# Substitutions in a nanobody modelled against a pyridoxamine 5'-phosphate oxidase domain protein

The starting design was a 125-residue nanobody (VHH), modelled with all three CDR loops and one framework residue against its target, a pyridoxamine 5'-phosphate oxidase N-terminal domain-containing protein. Nothing was measured in the laboratory: the structures and the effects of substitutions were all computed predictions.

Target sequence: MDKITDDVKKVLEKIQWGSVATASKDGVPNVSPKGSFRIVDEQTIRFADIFSEHTRKNLMENPRVAIDIVDAETASGYQLKGTATLADSGPEFEAAKEELAGMGFPSPKNLVTVTVTEVYSMKPEGG

Starting nanobody: DVQLVESGGGLVQAGGSLRLSCAASGFTFSSYNMYWGRQAPGKGREWVSGIYIGVGYLAYASSVKGRFTISRDNAKNTLYLQMNNLKPEDTALYYCAKRRDGADWLENFLENLYWGQGTQVTVSS

Co-folded model of the target and the binder:
Amino acid sequence: MDKITDDVKKVLEKIQWGSVATASKDGVPNVSPKGSFRIVDEQTIRFADIFSEHTRKNLMENPRVAIDIVDAETASGYQLKGTATLADSGPEFEAAKEELAGMGFPSPKNLVTVTVTEVYSMKPEGG
Amino acid sequence: DVQLVESGGGLVQAGGSLRLSCAASGFTFSSYNMYWGRQAPGKGREWVSGIYIGVGYLAYASSVKGRFTISRDNAKNTLYLQMNNLKPEDTALYYCAKRRDGADWLENFLENLYWGQGTQVTVSS
Repeated sequence: MDKITDDVKKVLEKIQWGSVATASKDGVPNVSPKGSFRIVDEQTIRFADIFSEHTRKNLMENPRVAIDIVDAETASGYQLKGTATLADSGPEFEAAKEELAGMGFPSPKNLVTVTVTEVYSMKPEGG
Repeated sequence: DVQLVESGGGLVQAGGSLRLSCAASGFTFSSYNMYWGRQAPGKGREWVSGIYIGVGYLAYASSVKGRFTISRDNAKNTLYLQMNNLKPEDTALYYCAKRRDGADWLENFLENLYWGQGTQVTVSS
């Protein structure tokens, strides 16, 4: 299983948002931007689902997720793939809710925890 | 070499308006979320408003919703705060801010911001 490296952390700290792809059980895709990523450890990343009605719906029936974080200045970034679990209660959820409220966001529907299995660098080949 | 320089503060009567500006340099302005905060006399610093690029969201503290409008002009590297219907409780030193490079933003949002020097807003009753 691939690891979330310090380079991935640095891109997230700079870019502060990414696109999250999910799909229904029938494969109908959804993509929405998220700005609340937290790297928990070398294989775990979290985000809050606040605005997207389809992200929560898809993840309830299909746990597969892809996350794309792009640095437009360098024309590079990372794709993280894994499986998600959802929480709408507990100390981590309440901490995220409080932090988001301090940033002016409404309460999240879920805190989404992703166990990452694959990490791809998206740099131009031959540079 | 990050610099955030606020201007446009002053003395205004209650009900009046001011427009604050924040000139930014030393980073790629268009790639960062930007924020306004304020500090009233004898109080801690509080978040006022944010403009979030990727998610396309404008956020406001409940005390200023409907009266303040955050905006940005990426061509001028400038952040704005339009303040209407000002009240004496809006009296504060107003700061613009961005997230620090390399900071762990997830658990200590306000502590992980780089703040400008501030511009004073005083609202007389």

Residues are numbered sequentially along each chain, not by an antibody scheme. Binder W47, Y52, Y57, A59, W105 and F109 gathered around target M103, G104 and F105. Binder Y52, Y57 and W105 also hydrogen-bonded to the target backbone at M103, G104 and F37, respectively. In CDR2, I53 lay against target W17, and V55 against target P33 and K34. In CDR1, T28 hydrogen-bonded to target E73 and N33 to target Q16, which binder R99 also touched.

Each mutant was built from and compared with the working design, the best sequence up to that point.

## 1. A59->F and R99->H

The predicted effect of A59->F with R99->H was to reduce binding sharply. Binder A59 in CDR2 had rested on target G104, and R99 in CDR3 on target Q16. The mutant could not be placed reliably. Phenylalanine may have crowded the target backbone, or histidine may have lacked arginine's reach, but the two effects were not separated.

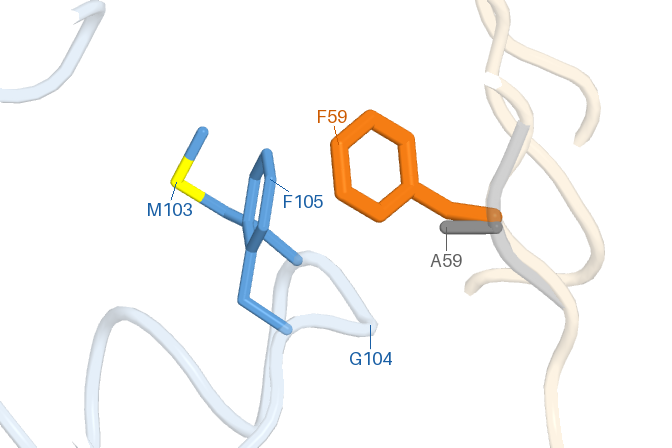
A59->F overlaid on the earlier pose near target M103, G104 and F105, with the old side chain gray, the new one orange and target residues blue. These views use one predicted model apiece and draw its polar contacts as dashes; the discussion ignores those that don't recur across predictions.

## 2. Y57->F and W105->F

In the model, Y57->F with W105->F rendered the nanobody far less sticky toward the target. Binder Y57 had packed against target F51 and F105, and binder W105 against target G35, S36 and M103. Each had also hydrogen-bonded to the target backbone, which a phenylalanine side chain cannot do. No dependable pose emerged, suggesting that an aromatic ring alone was insufficient at one or both positions.

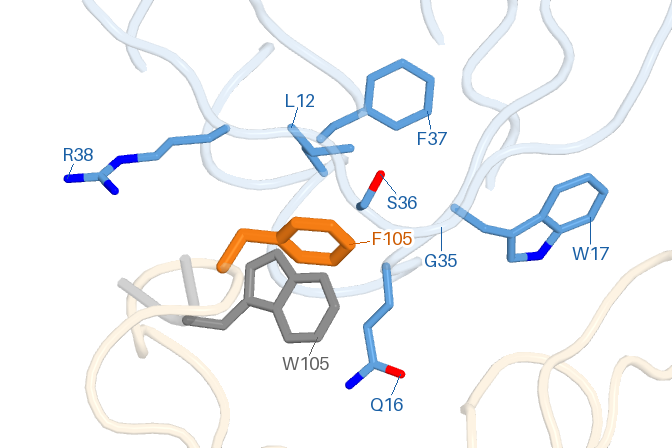
W105->F near target W17, G35, S36 and F37.

## 3. Y32->E and Y57->M

The prediction for Y32->E with Y57->M was impaired binding. Binder Y32 in CDR1 had only grazed target K14 and Q16, whereas Y57 had supplied aromatic packing and a bond to the backbone of target G104. Methionine has neither ring nor hydroxyl, a plausible cost, although the pose was uncertain and the new charge at position 32 may have contributed.

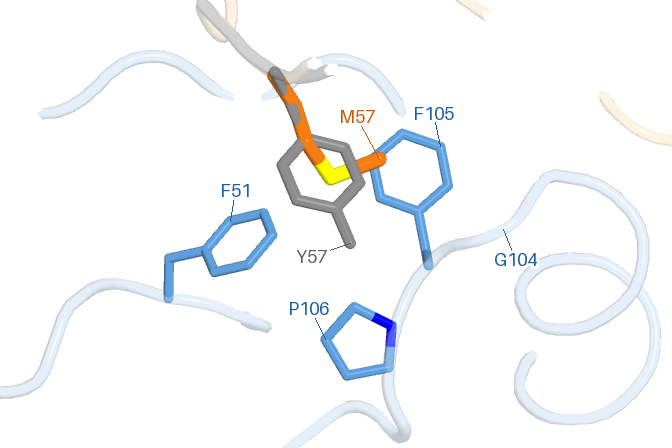
Y57->M near target F51, G104, F105 and P106.

## 4. Y35->A and G102->A

Computed binding worsened greatly with binder substitutions Y35->A and G102->A. Binder Y35 had made marginal contact with target Q16 and M103, and binder G102 with target E13. Such light contacts did not explain the loss, and the mutant had no clear placement. Removing a ring or restricting a glycine may have altered the binding loops themselves.

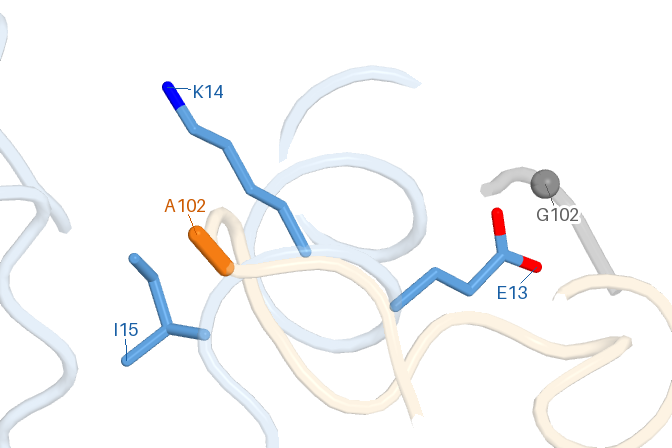
Binder G102->A overlaid on the earlier pose near target E13, K14 and I15.

## 5. G102->N

With binder G102->N alone, recognition of the target was expected to deteriorate severely. This CDR3 glycine had merely brushed target E13, yet replacing it left no convincing pose. The loop may have needed a backbone conformation that glycine adopts easily, or passed too close to the target helix to admit a side chain.

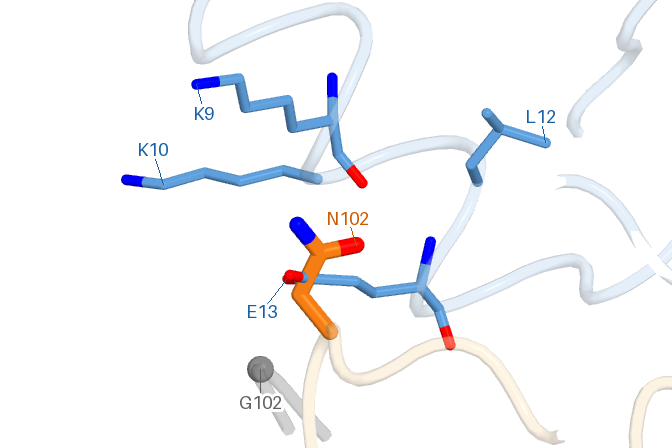
Binder G102->N overlaid on the earlier pose near target K9, K10, L12 and E13.

## 6. F109->L

In predicted binding, F109->L made the nanobody far inferior to the working design. Binder F109 in CDR3 had lain against target M103, and the leucine could not be located with confidence. Methionine packs favorably against aromatic rings, so a smaller, branched side chain was probably a poor replacement despite being hydrophobic.

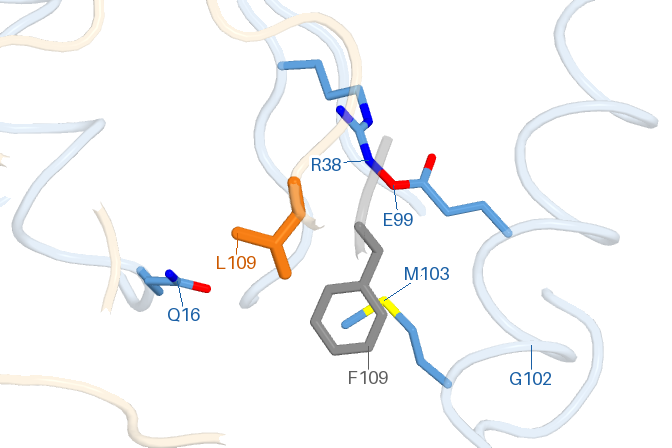
F109->L near target R38, E99, G102 and M103.

## 7. Y35->R and G54->D

What Y35->R with G54->D did was reduce modelled binding steeply. Binder Y35 had sat at the fringe of target Q16 and M103, and G54 in CDR2 at the fringe of target W17 and P33. Both substitutions brought charge toward largely nonpolar groups, where shedding water is costly. Without a reliable pose, neither could be singled out.

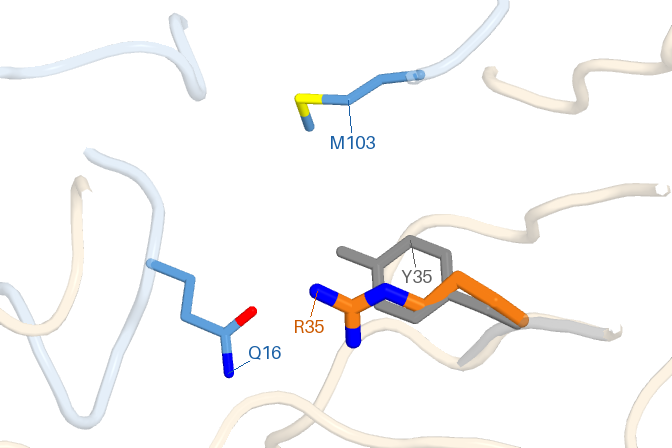
Y35->R overlaid on the earlier pose near target Q16 and M103.

## 8. G54->D and F109->P

G54->D with F109->P left the nanobody much less adherent in the prediction. Aspartate again replaced the glycine beside target W17 and P33, while proline removed the ring against target M103 and may have distorted CDR3. The new contacts were unresolved. Given mutant 6, losing binder F109 could have been enough, so the aspartate's own effect remained unknown.

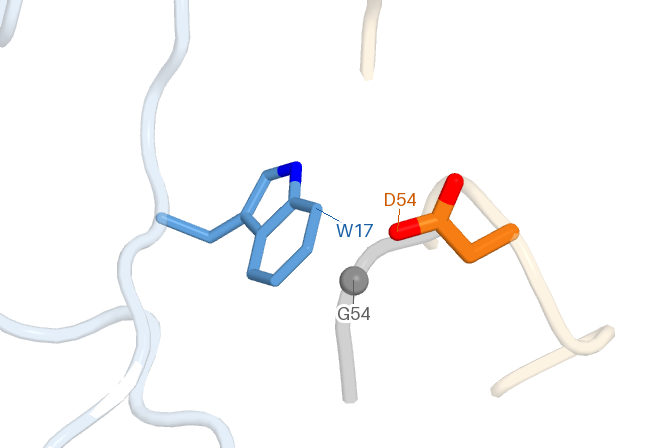
G54->D overlaid on the earlier pose near target W17.

## 9. D104->N and W105->K

Modelling of D104->N with W105->K indicated impaired binding. Binder D104 had no persistent target contact, but W105 had packed on target G35, S36 and M103 and bonded to the backbone of target F37. Exchanging that broad indole for a flexible, charged chain was the likelier cause, though no trustworthy pose confirmed it.

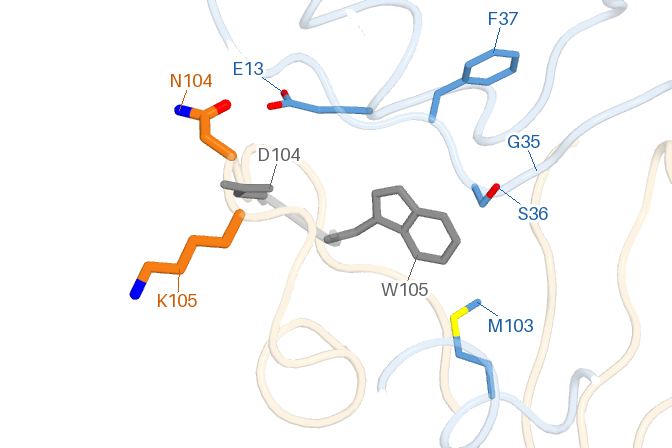
W105->K and D104->N overlaid on the earlier pose near target E13, G35, S36, F37 and M103.

## 10. S31->L and D101->E

Predicted binding improved with S31->L and D101->E. In CDR1, S31 had scarcely reached target K14 and I15, whereas leucine packed against target I15 and E73. Binder W105 also gained packing on target F37. Neither acid at binder position 101 made a steady contact, so added nonpolar surface at 31 was the simpler explanation, although it was not isolated. Both substitutions entered the working design.

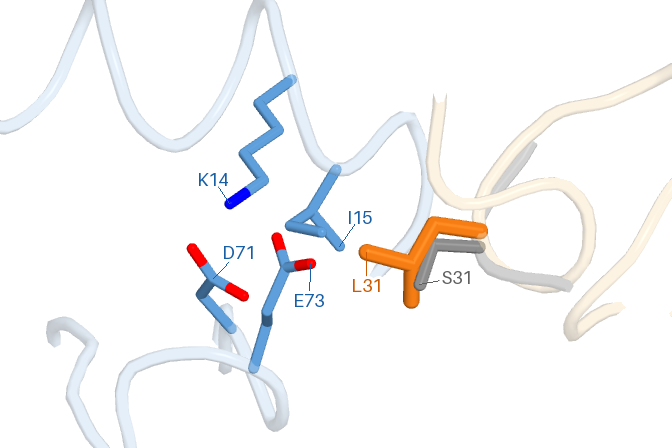
S31->L near target K14, I15, D71 and E73.

## 11. L31->R and V55->Y

With L31->R and V55->Y, recognition was predicted to deteriorate markedly. Binder L31 had packed against target I15 and E73, and binder V55 against target P33 and K34. Arginine might in principle pair with target E73, but the mutant found no well-defined pose. Loss of the leucine packing, excess bulk at position 55, or both may have been responsible.

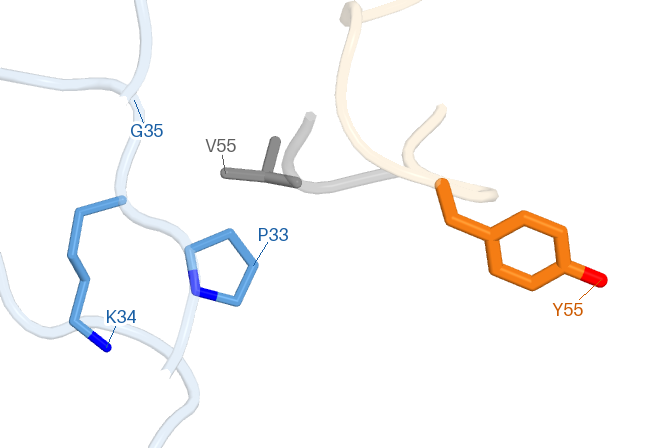
V55->Y overlaid on the earlier pose near target P33, K34 and G35.

## 12. Y52->F

Y52->F put the nanobody far below the working design in computed binding. Binder Y52 in CDR2 had packed on target M103 and F105 and hydrogen-bonded to the M103 backbone. Phenylalanine removed only the hydroxyl, yet the complex could no longer be modelled confidently. That bond probably helped to fix CDR2 against this target segment.

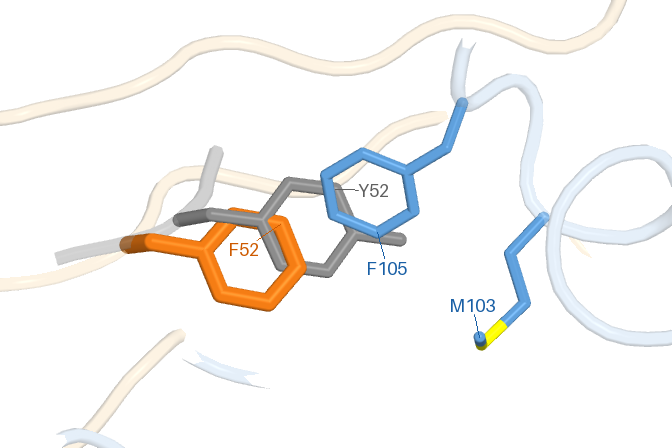
Y52->F near target M103 and F105.

## 13. L106->E

The modelled effect of L106->E was a large reduction in binding. Binder L106 in CDR3 had packed against target R38. Glutamate offered the opposite charge, but no credible pose, and thus no evident salt bridge, resulted. The contact may have depended on covering the arginine's hydrocarbon stem or flat face more than on pairing with its charge.

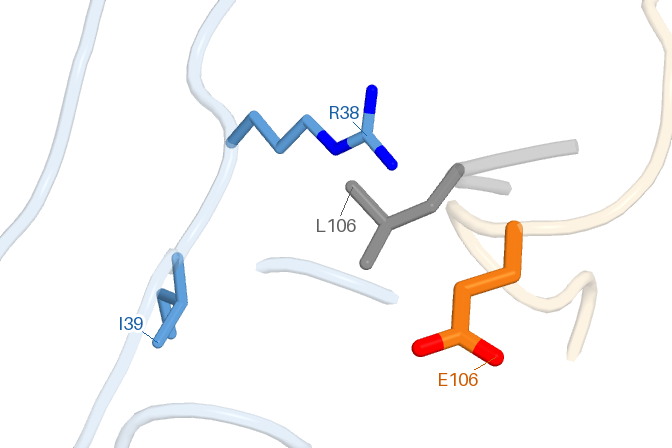
L106->E near target R38 and I39.

## 14. L106->F

L106->F was predicted to render the nanobody stickier toward the target. Phenylalanine kept the packing on target R38, and binder R99 gained contact with target E13. A ring offers arginine a broad surface and a possible cation–π interaction, a reading that also fitted the glutamate result. F106 was carried forward.

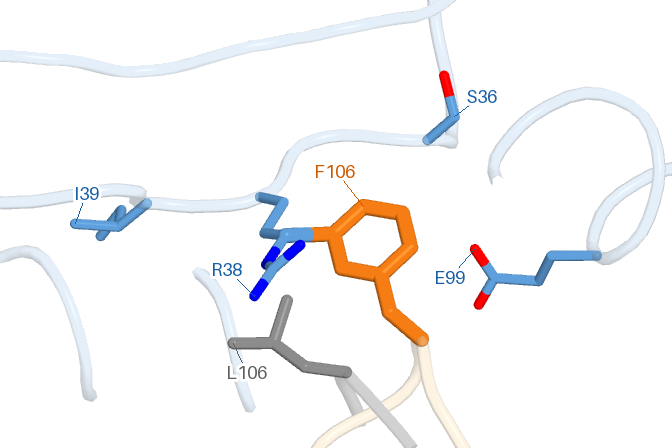
L106->F near target S36, R38, I39 and E99.

## 15. Y52->V and Y57->W

The prediction for Y52->V with Y57->W was heavily impaired binding. Together the two binder tyrosines had covered target F51, M103 and F105 and bonded to the target backbone at M103 and G104. The mutant lacked both hydroxyls and had no secure placement. Mutant 12 suggested that losing Y52 could suffice, leaving tryptophan's contribution unclear.

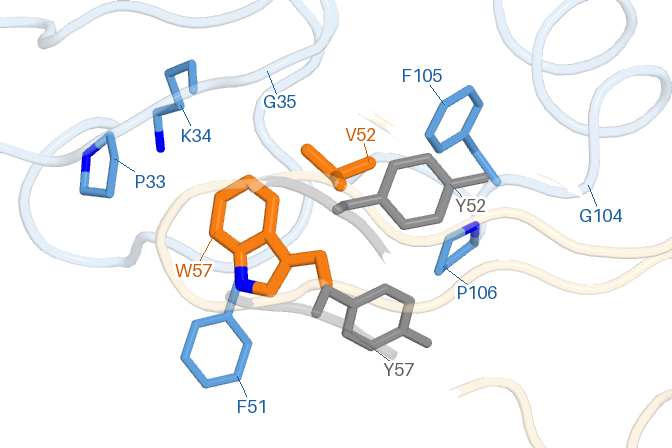
Y57->W and Y52->V near target P33, F51, G104 and F105.

## 16. N33->D and D104->N

Modelled binding improved with N33->D and D104->N. Binder N33 by now only skimmed target Q16, whereas D33 formed a backbone hydrogen bond to that residue and both bonded to and packed against target W17. A carboxylate is a good acceptor for an indole NH, which may explain the gain. Binder position 104 made no steady contact before or after, but removing its charge may also have mattered.

Nearby packing shifted as well. Target W17 gained binder Y52 and V55 as partners and lost I53, while binder L31 reached target A72. Binder V55 stopped packing on target K34, as did binder R99 on target E13. Both substitutions were retained.

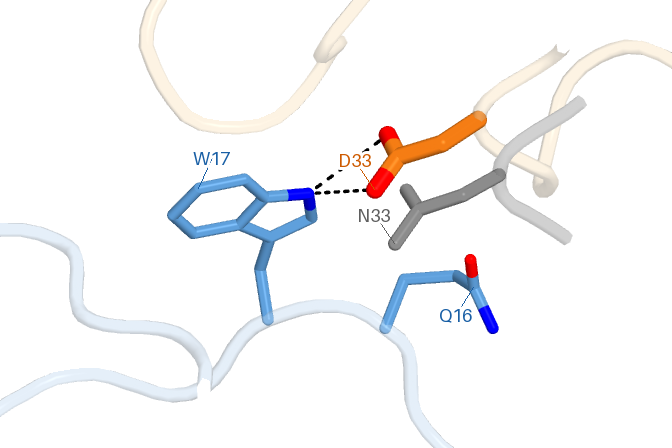
N33->D near target Q16 and W17.

## 17. G54->M and R99->Y

With G54->M and R99->Y, recognition was expected to deteriorate. In the working design, binder R99 hydrogen-bonded to the backbone of target E13, K14 and I15. Tyrosine kept only the I15 bond and packed on target I15 and Q16. Methionine packed on target W17 and P33, which glycine had hardly reached.

Target E73 lost its bond to binder T28 and its packing with L31, but gained a bond from Y32. Binder E101 and W105 gained packing on target K14 and W17, respectively. The added contacts apparently did not repay those lost, although neither substitution was tested alone.

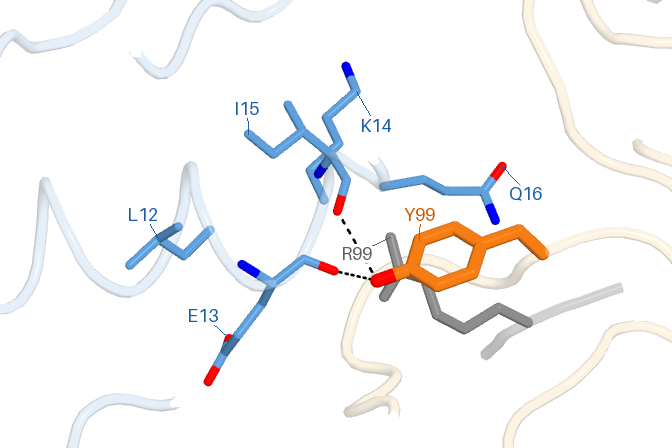
R99->Y near target E13, K14, I15 and Q16.

## 18. Y32->I and R99->S

In predicted binding, Y32->I with R99->S was far inferior to the working design. Binder Y32 had packed on target Q16, whereas isoleucine made no lasting contact. Serine hydrogen-bonded to target Q16 but lost arginine's bonds to the backbone of target E13, K14 and I15. A long, positive side chain probably suited the carbonyls at this helix end, though the lost tyrosine packing may have shared the cost.

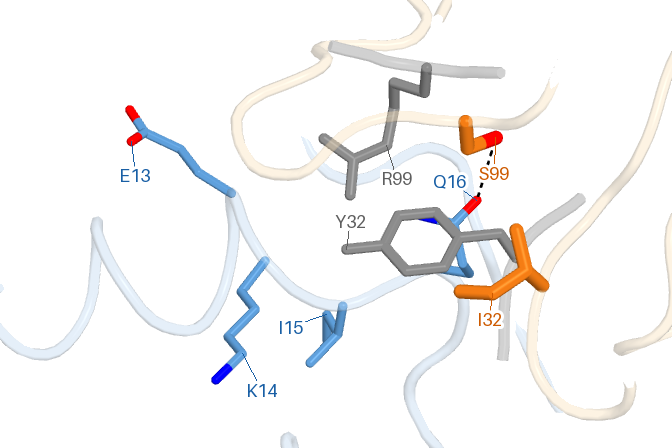
R99->S and Y32->I near target E13, K14, I15 and Q16.

## Final design and preferences of the target

The best design was mutant 16, carrying S31->L, N33->D, D101->E, D104->N and L106->F. Its predicted binding was far better than that of the start, and its interface was modelled with moderate confidence.

Final nanobody: DVQLVESGGGLVQAGGSLRLSCAASGFTFSLYDMYWGRQAPGKGREWVSGIYIGVGYLAYASSVKGRFTISRDNAKNTLYLQMNNLKPEDTALYYCAKRREGANWFENFLENLYWGQGTQVTVSS

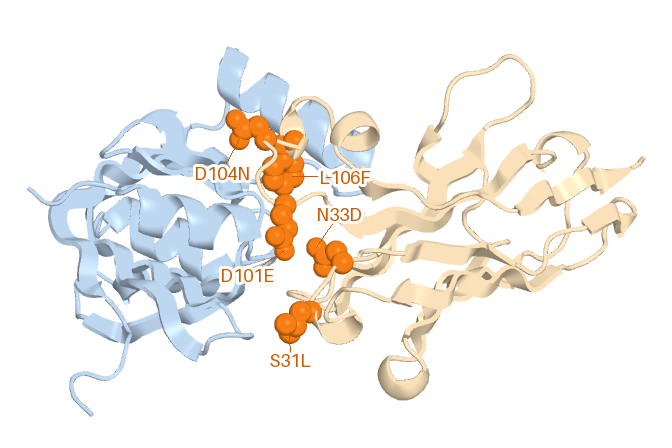
The final complex, with the target pale blue, the binder pale orange and side chains that differ from the start shown as orange spheres.

The predictions favored an aromatic enclosure of target M103 to F105, formed by binder W47, Y52, Y57, W105 and F109, with a small A59 beside target G104. Single substitutions supported the hydroxyl of Y52 and the ring of F109, while support for Y57, W105 and A59 came from paired changes. At binder position 106, against target S36 and R38, phenylalanine was preferred to leucine, and leucine to glutamate.

Along target E13 to W17, the predictions favored hydrogen bonding: binder D33 to target Q16 and W17, binder R99 to the backbone at the helix end, and binder G102, backbone to backbone, to target E13. Around these, binder L31 packed on target A72 and E73, binder Y32 on target Q16, and a compact V55 on target W17, P33 and F51, while binder T28 bonded to target E73. Of these binder positions, only 102 was varied alone.

The predictions most clearly disfavored removing the binder's hydroxyl at 52 or ring at 109, replacing its glycine at 102, and placing an acid at 106. Less certainly, they argued against replacing R99, Y32 or Y35, adding charge at 54, or adding bulk at 55 or 59.